# Editing a nanobody against TssL

The starting design is a 115-residue nanobody, modelled with all three CDR loops against helices and loops of its target, the long form of the type VI secretion system protein TssL from Gammaproteobacteria.

Target sequence: RIQVTAESRVEAIDRPAVQPRVIERPRLARFLADDIKAQRVAVEDAVDRSVVTIRGDELFASASASVRDEFQPLLLRIADALRKVKGQVLVTGHSDNRPIATLRYPSNWKLSQARAQEVADLLGATTGDAGRFTAEGRSDTEPVATNASAEGRARNRRVEITVFAEGAQ

Starting nanobody: QVQLQESGGGLVQAGGSLRLSCAVSGITEPINIFYWYRQAPGKQRELVAIIFRNGLTYYADSAKGRFTISRDNTKNTVYLQMDNLKPEDTAVYYCNASVEATHYWGQGTQVTVSS

This is the structural model for those sequences.
Amino acid sequence: RIQVTAESRVEAIDRPAVQPRVIERPRLARFLADDIKAQRVAVEDAVDRSVVTIRGDELFASASASVRDEFQPLLLRIADALRKVKGQVLVTGHSDNRPIATLRYPSNWKLSQARAQEVADLLGATTGDAGRFTAEGRSDTEPVATNASAEGRARNRRVEITVFAEGAQ
Amino acid sequence: QVQLQESGGGLVQAGGSLRLSCAVSGITEPINIFYWYRQAPGKQRELVAIIFRNGLTYYADSAKGRFTISRDNTKNTVYLQMDNLKPEDTAVYYCNASVEATHYWGQGTQVTVSS
């Protein structure tokens, strides 16, 4: 980019060789298009994050944090997608408002945490970057639908995988 | 008490083969996922392979084509067949079994590949 002087043409001094701070959107939907079409996941690509949502009843049996056999390949595909984008990843587990108490999981907090951790552990292992992942149980504190109906409770039972844009405030 | 017993490590010349085994005892629930990791001196532990209960597998790039993971669910045992071994495969190899988000680790078995 050429410097402008009083008699010369404008230097558009900035060739964009020097990048302003740009938020790199983590855009996951394009890598999971077949899974979205098959309704195995929902993906929302926003300016500051991308969120992959998977129904808990599909990933897990009742009161379990072990991923069902038929959904293990989905998690491997999500890991492949995550390798193609940057950003820290938060995995959150969510329940409906019906309390559970088993010997292994005495509360929805413990179950939702274990579910998030199981997913985060698998993603961390397969991406080779366990430090990129954090897992949190949220119990029933963040509903996305009414808990008054079976359909709403089923929507609330979910795992969310959120990739935050690098450079976002 | 859950115990993981690894075996099959040792010293082998480059180009040779070893078969690692890891048997899990003290648990009645099905093992969901078996992992093999390795750690070379001065390096971070790295994934080698994964096998799921239904037999689906995943391999790190360093293992593809040379290593084969398998499991015998009736014995709660995972295996790693390592062929065409190279000096850079020298490491302590660890098995890991997961049940319901809980991971159990073996103590590791040394594999040393001489040139």
């Amino acid at each position: 980019r050429i410097q402008v002087t009083a008699e010369s043409r404008v230097e558009a001094i900035d060739r964009p060789a020097v990048q302003p701070r740009v938020i790199e959107r983590p855009r996951l939907a394009r890598f999971l298009a077949d899974d979205i079409k098959a309704q195995r996941v929902a993906v929302e690509d926003a300016v500051d994050r991308s969120v992959v949502t998977i129904r808990g009843d599909e990933l897990f049996a009742s009161a379990s944090a072990s991923v069902r056999d038929e959904f293990q390949p989905l998690l491997l595909r999500i890991a492949d997608a995550l390798r193609k984008v940057k950003g820290q990843v938060l995995v959150t587990g969510h329940s409906d408002n019906r309390p559970i108490a088993t010997l292994r999981y005495p509360s929805n907090w413990k179950l939702s945490q274990a579910r998030a951790q199981e997913v985060a552990d698998l993603l961390g292992a397969t991406t080779g970057d366990a430090g990129r992942f954090t897992a949190e149980g949220r119990s029933d504190t963040e509903p996305v639908a009414t808990n008054a109906s079976a359909e709403g409770r089923a929507r609330n039972r979910r795992v969310e995988i959120t990739v935050f844009a690098e450079g976002a405030q | 008490q859950v115990q993981l017993q690894e075996s099959g490590g040792g010293l082998v010349q480059a180009g040779g083969s070893l078969r690692l085994s890891c048997a899990v005892s003290g648990i009645t629930e099905p093992i969901n996922i078996f992992y093999w990791y390795r750690q070379a001196p001065g390096k971070q532990r790295e994934l080698v392979a994964i096998i799921f209960r239904n037999g689906l597998t995943y391999y790190a790039d360093s293992a593809k084509g040379r290593f084969t993971i398998s499991r015998d669910n009736t014995k709660n045992t995972v295996y790693l067949q390592m062929d065409n071994l190279k000096p850079e495969d020298t490491a302590v190899y660890y098995c890991n079994a997961s049940v319901e988000a809980t991971h159990y680790w073996g103590q590791g078995t040394q594999v040393t590949v001489s040139s």

The binder's CDR2 lays F52 and L56 against target Q72 and L76, CDR3 reaches the target loops carrying S64 and Y105, and CDR1 meets target R104, E118 and A125. Numbering is sequential along each chain, not by an antibody scheme.

All structures and binding changes here are computed predictions, not measurements.

## R53Y and E100L

Problem: Might this variant be expected to bind more poorly?

Solution: Yes, far poorer binding is expected, and the nanobody cannot be placed reliably. In CDR3, leucine cannot reproduce E100's side-chain hydrogen bonds to target S64, S66 and Y105. CDR2's R53 only grazes target D69, but either edit could contribute.

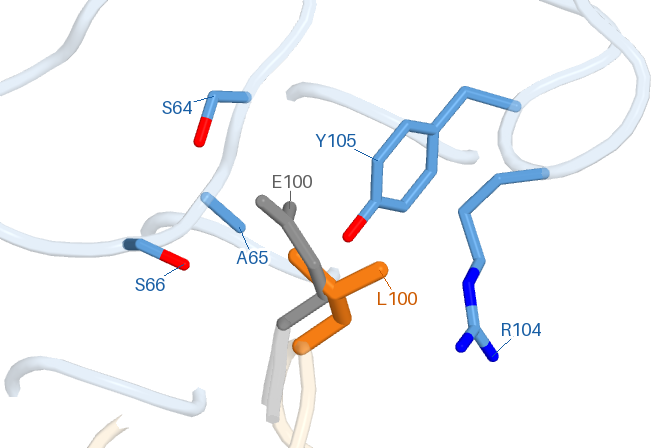
E100L beside target S64, S66 and Y105, with the old side chain gray, the new orange and target residues blue. The close-ups each come from a single predicted structure, whose polar contacts are dashed; some don't hold up in repeat predictions, and the text doesn't count them.

## V99E

Problem: Should V99E be considered a downgrade?

Solution: No, it is a predicted upgrade and becomes the reference, the design that edits build on. This CDR3 position trades slight contact with target R104 for slight contact with target S66, while binder E29 loses its salt bridge to R104. These contacts do not explain the gain.

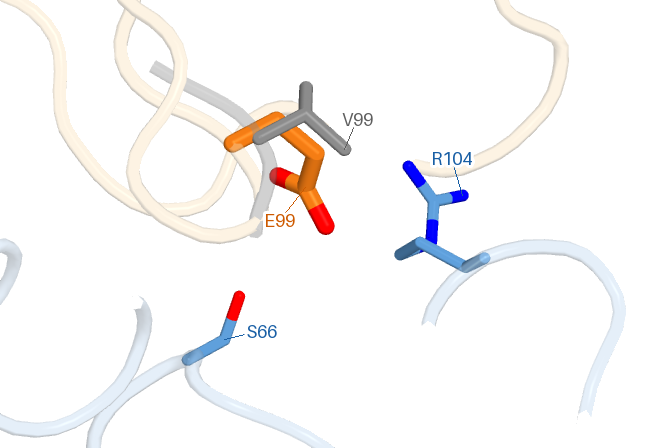
V99E near target S66 and R104.

## S98G

Problem: Does S98G reduce predicted binding?

Solution: Yes, sharply. Glycine lacks the hydroxyl that bonds this CDR3 serine to target E118, and binder N32 stops resting against target S66. Glycine may also loosen the loop.

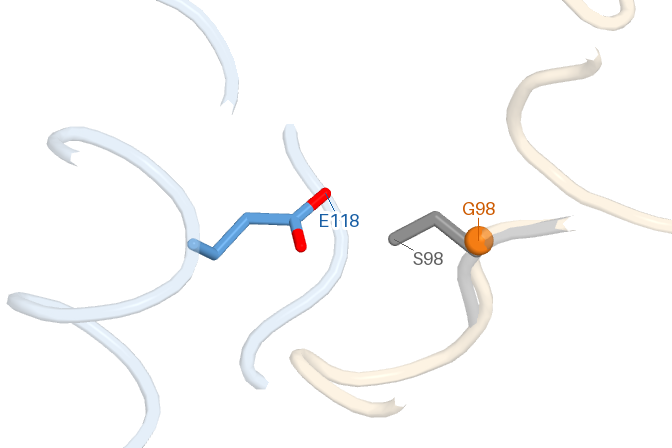
S98G beside target E118.

## I33F and E99I

Problem: Is complex formation favoured or disfavoured by this pair?

Solution: Strongly disfavoured in the prediction. CDR1's F33 makes fuller contact than isoleucine, meeting target Q72, E118 and L122, while I99 skims target R104. However, binder E100 loses packing against target A65 and Y105, and binder A101 loses its backbone bond to E118. Disturbing CDR3 may outweigh the added contact.

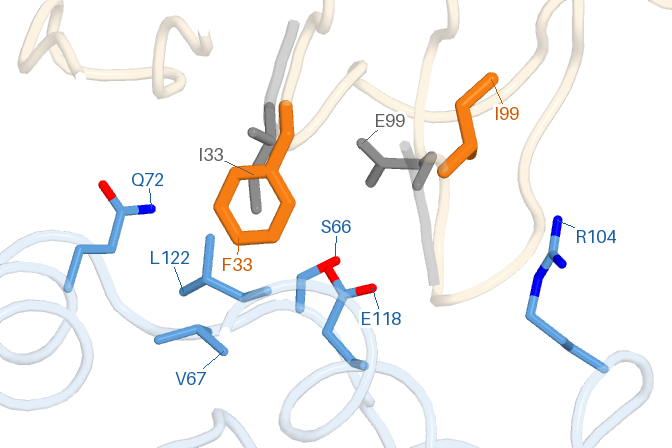
I33F and E99I among target S66, Q72, R104, E118 and L122.

## F52L

Problem: Would swapping the reference for F52L improve our hit?

Solution: No, it is a large predicted setback, with no dependable binding arrangement. CDR2's F52 sits against target Q72, L76 and L122, a largely hydrophobic patch that leucine probably fills less well than an aromatic ring.

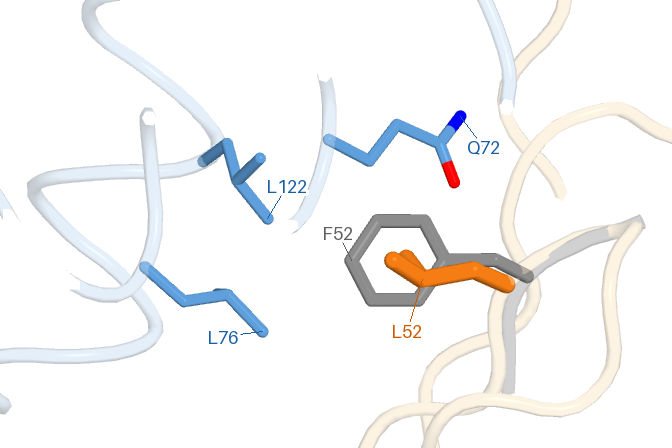
F52L with target Q72, L76 and L122.

## L56Q

Problem: Might L56Q be expected to bind more poorly?

Solution: Yes, much poorer binding is expected. CDR2's leucine spans target Q72, P73 and L76, whereas glutamine keeps only P73. A polar amide seems ill suited to this helix face.

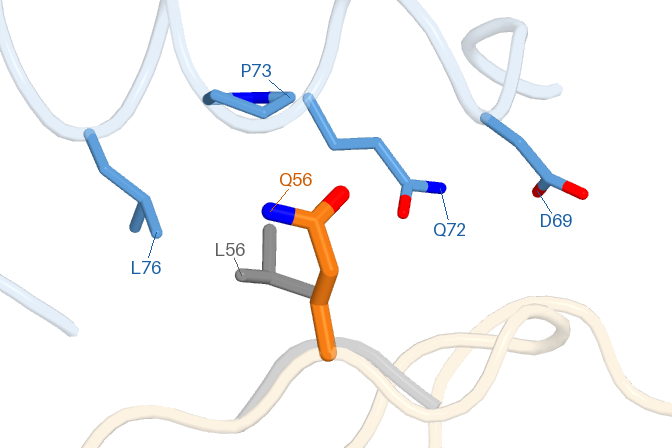
L56Q near target Q72, P73 and L76.

## N32L and F52K

Problem: Should this pair count as a downgrade from the reference?

Solution: Yes, a severe predicted downgrade that leaves the placement uncertain. CDR1's N32 gives up the amide that bonds to target Q72 and E118, and K52 brings charge where a ring met target L76 and L122. Both could hurt.

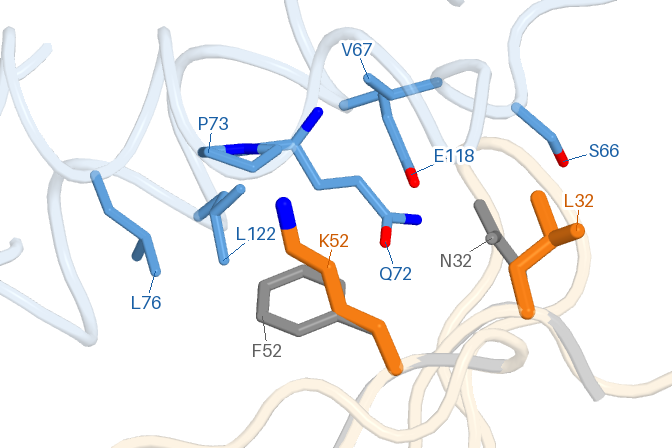
N32L and F52K laid onto the earlier design's pose, near target S66, Q72, L76, E118 and L122.

## Y35R and L56F

Problem: Do these edits reduce predicted binding?

Solution: Yes, greatly, and no convincing complex emerges. In the reference, CDR1's Y35 lies against target A125, and L56 against target Q72, P73 and L76. New charge or extra bulk could be responsible.

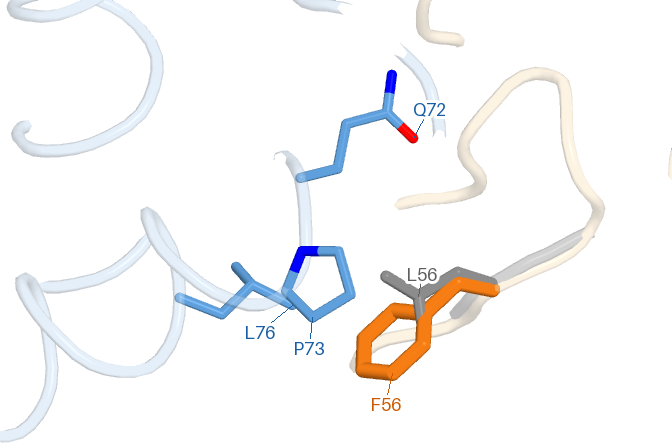
L56F laid onto the earlier design's pose, beside target Q72, P73 and L76.

## Y58Q and E100S

Problem: Do these edits favour or disfavour complex formation?

Solution: They are predicted to disfavour it heavily, leaving no trustworthy placement. CDR2's Y58 hydrogen-bonds to target R83 and the T126 backbone, and binder E100 to target S64, S66 and Y105. The smaller replacements may not reach those partners.

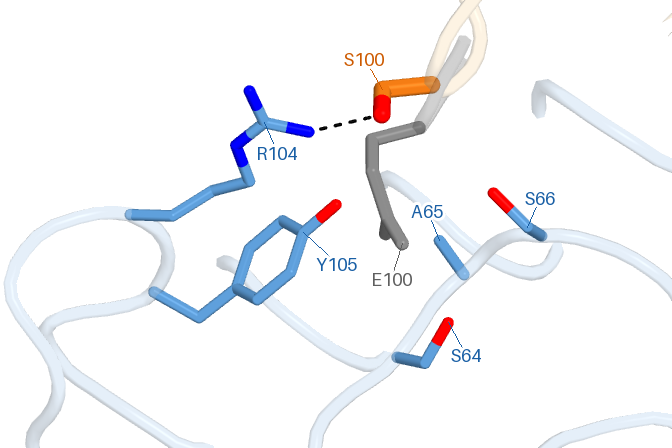
E100S with target S64, S66 and Y105.

## I33R and H103K

Problem: Would adopting this variant improve our hit?

Solution: Yes, an improvement is predicted, and both edits join V99E in the reference. Where I33 made only glancing contact, R33 forms a salt bridge with target E118, bonds to Q72 and lies against L122. In CDR3, K103 replaces histidine's hydrogen bond to target D121 with salt bridges to E118 and D121. Positive charge plausibly suits this acidic helix.

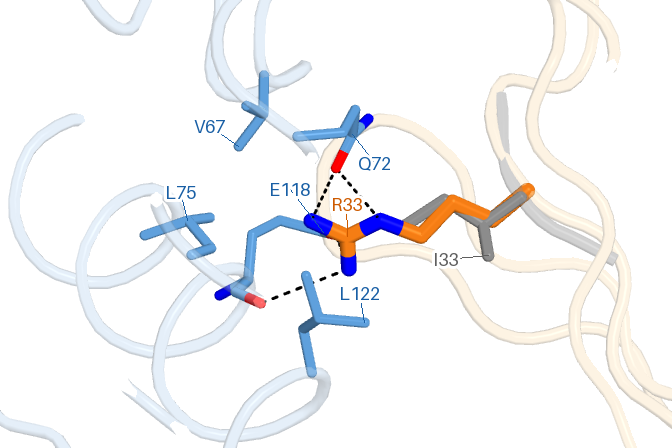
I33R among target Q72, E118 and L122.

## E29R

Problem: Might E29R be expected to bind more poorly?

Solution: No, predicted binding is similar, and the reference keeps E29. This CDR1 edit turns a salt bridge with target R104 into a meeting of like charges. Binder E99 and E100 gain bonds to R104, which may compensate.

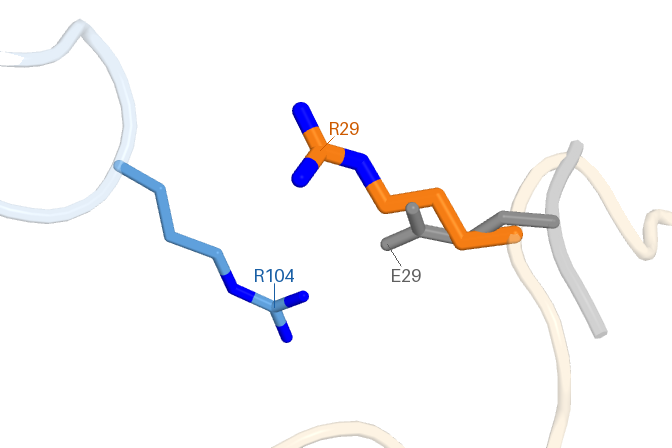
E29R beside target R104.

## E100R

Problem: Should E100R be considered a downgrade?

Solution: Yes, a major one in the prediction. Glutamate's hydrogen bonds to target S64, Y105 and the A65 and S66 backbone disappear. Arginine instead sits against target R104, where repulsion is likely.

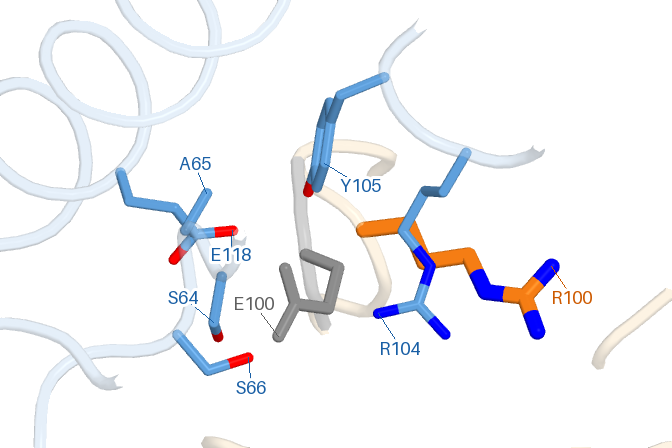
E100R near target S64, A65, S66, R104 and Y105.

## F52L and L56K

Problem: Does this pair reduce predicted binding?

Solution: Yes, drastically, and the nanobody's position is unresolved. CDR2 loses its ring against target Q72, L76 and L122, and gains charge where leucine met target P73. F52L alone was damaging earlier, so lysine's share is unclear.

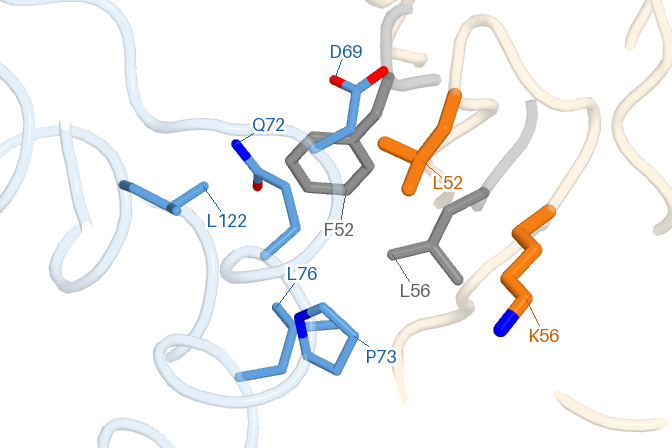
F52L and L56K with target Q72, P73, L76 and L122.

## N54D and E100D

Problem: Is complex formation favoured or disfavoured by these edits?

Solution: Favoured in the prediction, so both enter the reference. The shorter D100 keeps hydrogen bonds to target S64 and Y105 and adds a salt bridge to target R104, which also bonds to binder T102 and releases binder E29. CDR2's D54 stays against target D69, now with like charge. That makes D100 the likelier contributor, though neither edit is tested alone.

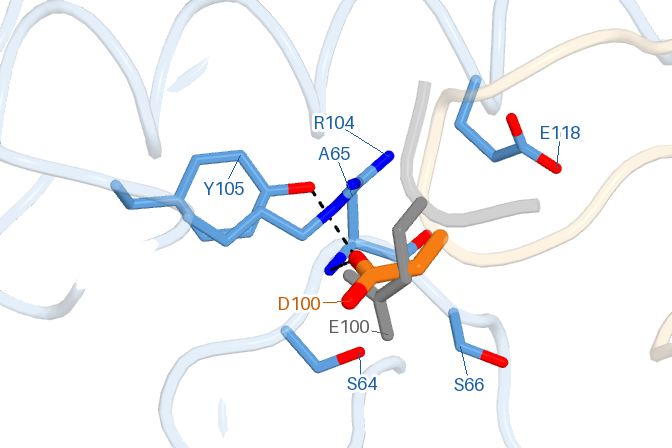
E100D among target S64, A65, R104 and Y105.

## Y58I

Problem: Would swapping the reference for Y58I improve our hit?

Solution: No, a steep setback is predicted, without a credible docking arrangement. Tyrosine rests against target L76 and T126 while bonding to R83 and the T126 backbone. Isoleucine has neither the ring nor the hydroxyl that this site seems to need.

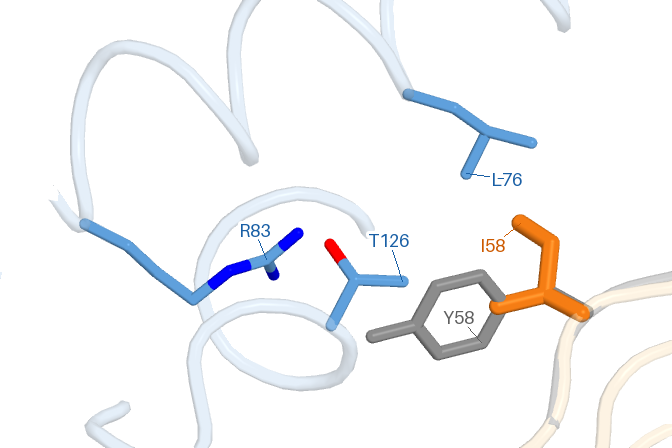
Y58I laid onto the earlier design's pose, near target L76, R83 and T126.

## R33N

Problem: Might R33N be expected to bind more poorly?

Solution: Yes, poorer binding is expected. Short, neutral asparagine merely brushes target Q72, giving up arginine's salt bridge to E118 and contact with L122. Binder S98 also loses its bond to E118. This suggests that R33 contributes in its own right.

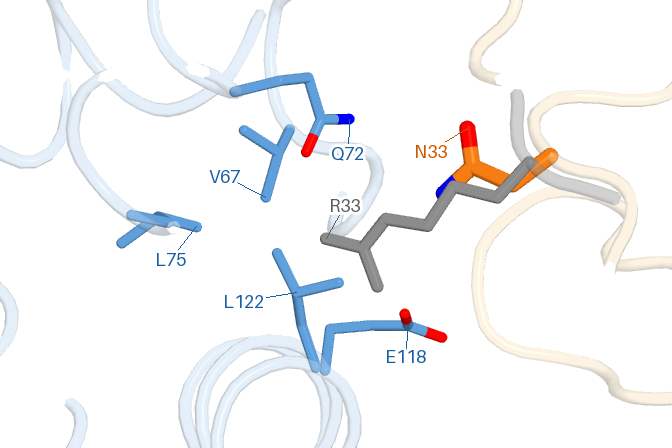
R33N beside target Q72, E118 and L122.

## Y35A

Problem: Should Y35A count as a downgrade from the reference?

Solution: Yes, a predicted downgrade. Tyrosine touches target L122 and A125 only lightly, and alanine makes no lasting contact. Binder N32 and R33 both lose hydrogen bonds to target Q72, so the ring may brace CDR1.

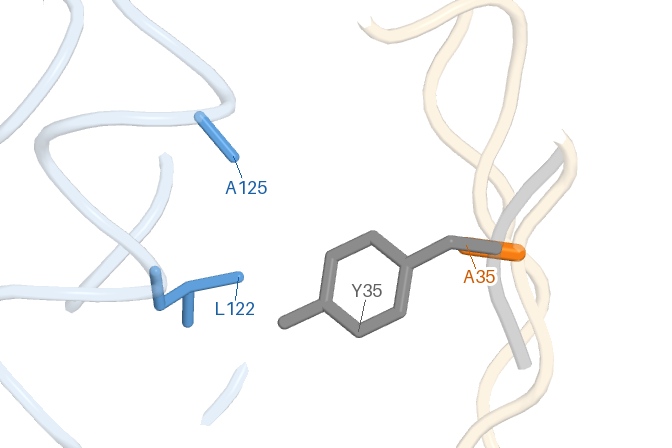
Y35A near target L122 and A125.

## The design with I33R, N54D, V99E, E100D and H103K

The best design overall carries these five edits. It is predicted to bind far better than the start, with a confidently modelled interface.

Final sequence: QVQLQESGGGLVQAGGSLRLSCAVSGITEPINRFYWYRQAPGKQRELVAIIFRDGLTYYADSAKGRFTISRDNTKNTVYLQMDNLKPEDTAVYYCNASEDATKYWGQGTQVTVSS

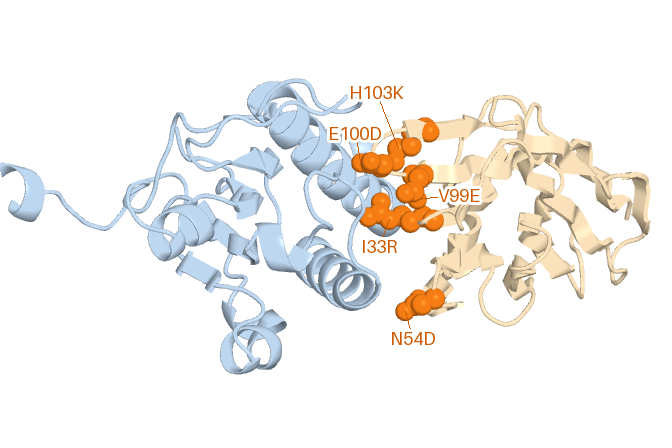
The final complex, with the target pale blue, the binder pale orange and side chains that differ from the start as orange spheres.

## What TssL wants from a binder

The predictions favour a CDR2 with aromatic F52 and aliphatic L56 over the patch around target L76, and Y58 bonding to target R83 and T126. Facing the target's acidic E118 and D121, they favour binder R33 and K103, with S98's hydroxyl alongside, although K103 is never tested alone.

Binder position 100 does best with an acid among target S64, R104 and Y105, with aspartate preferred when paired with N54D. Glutamate at binder 99 and tyrosine at 35 are also favoured despite little direct contact.

The predictions argue against shrinking the binder's aromatics at 35, 52 and 58, making 56 polar, putting glycine at 98, or reversing the charge at 100.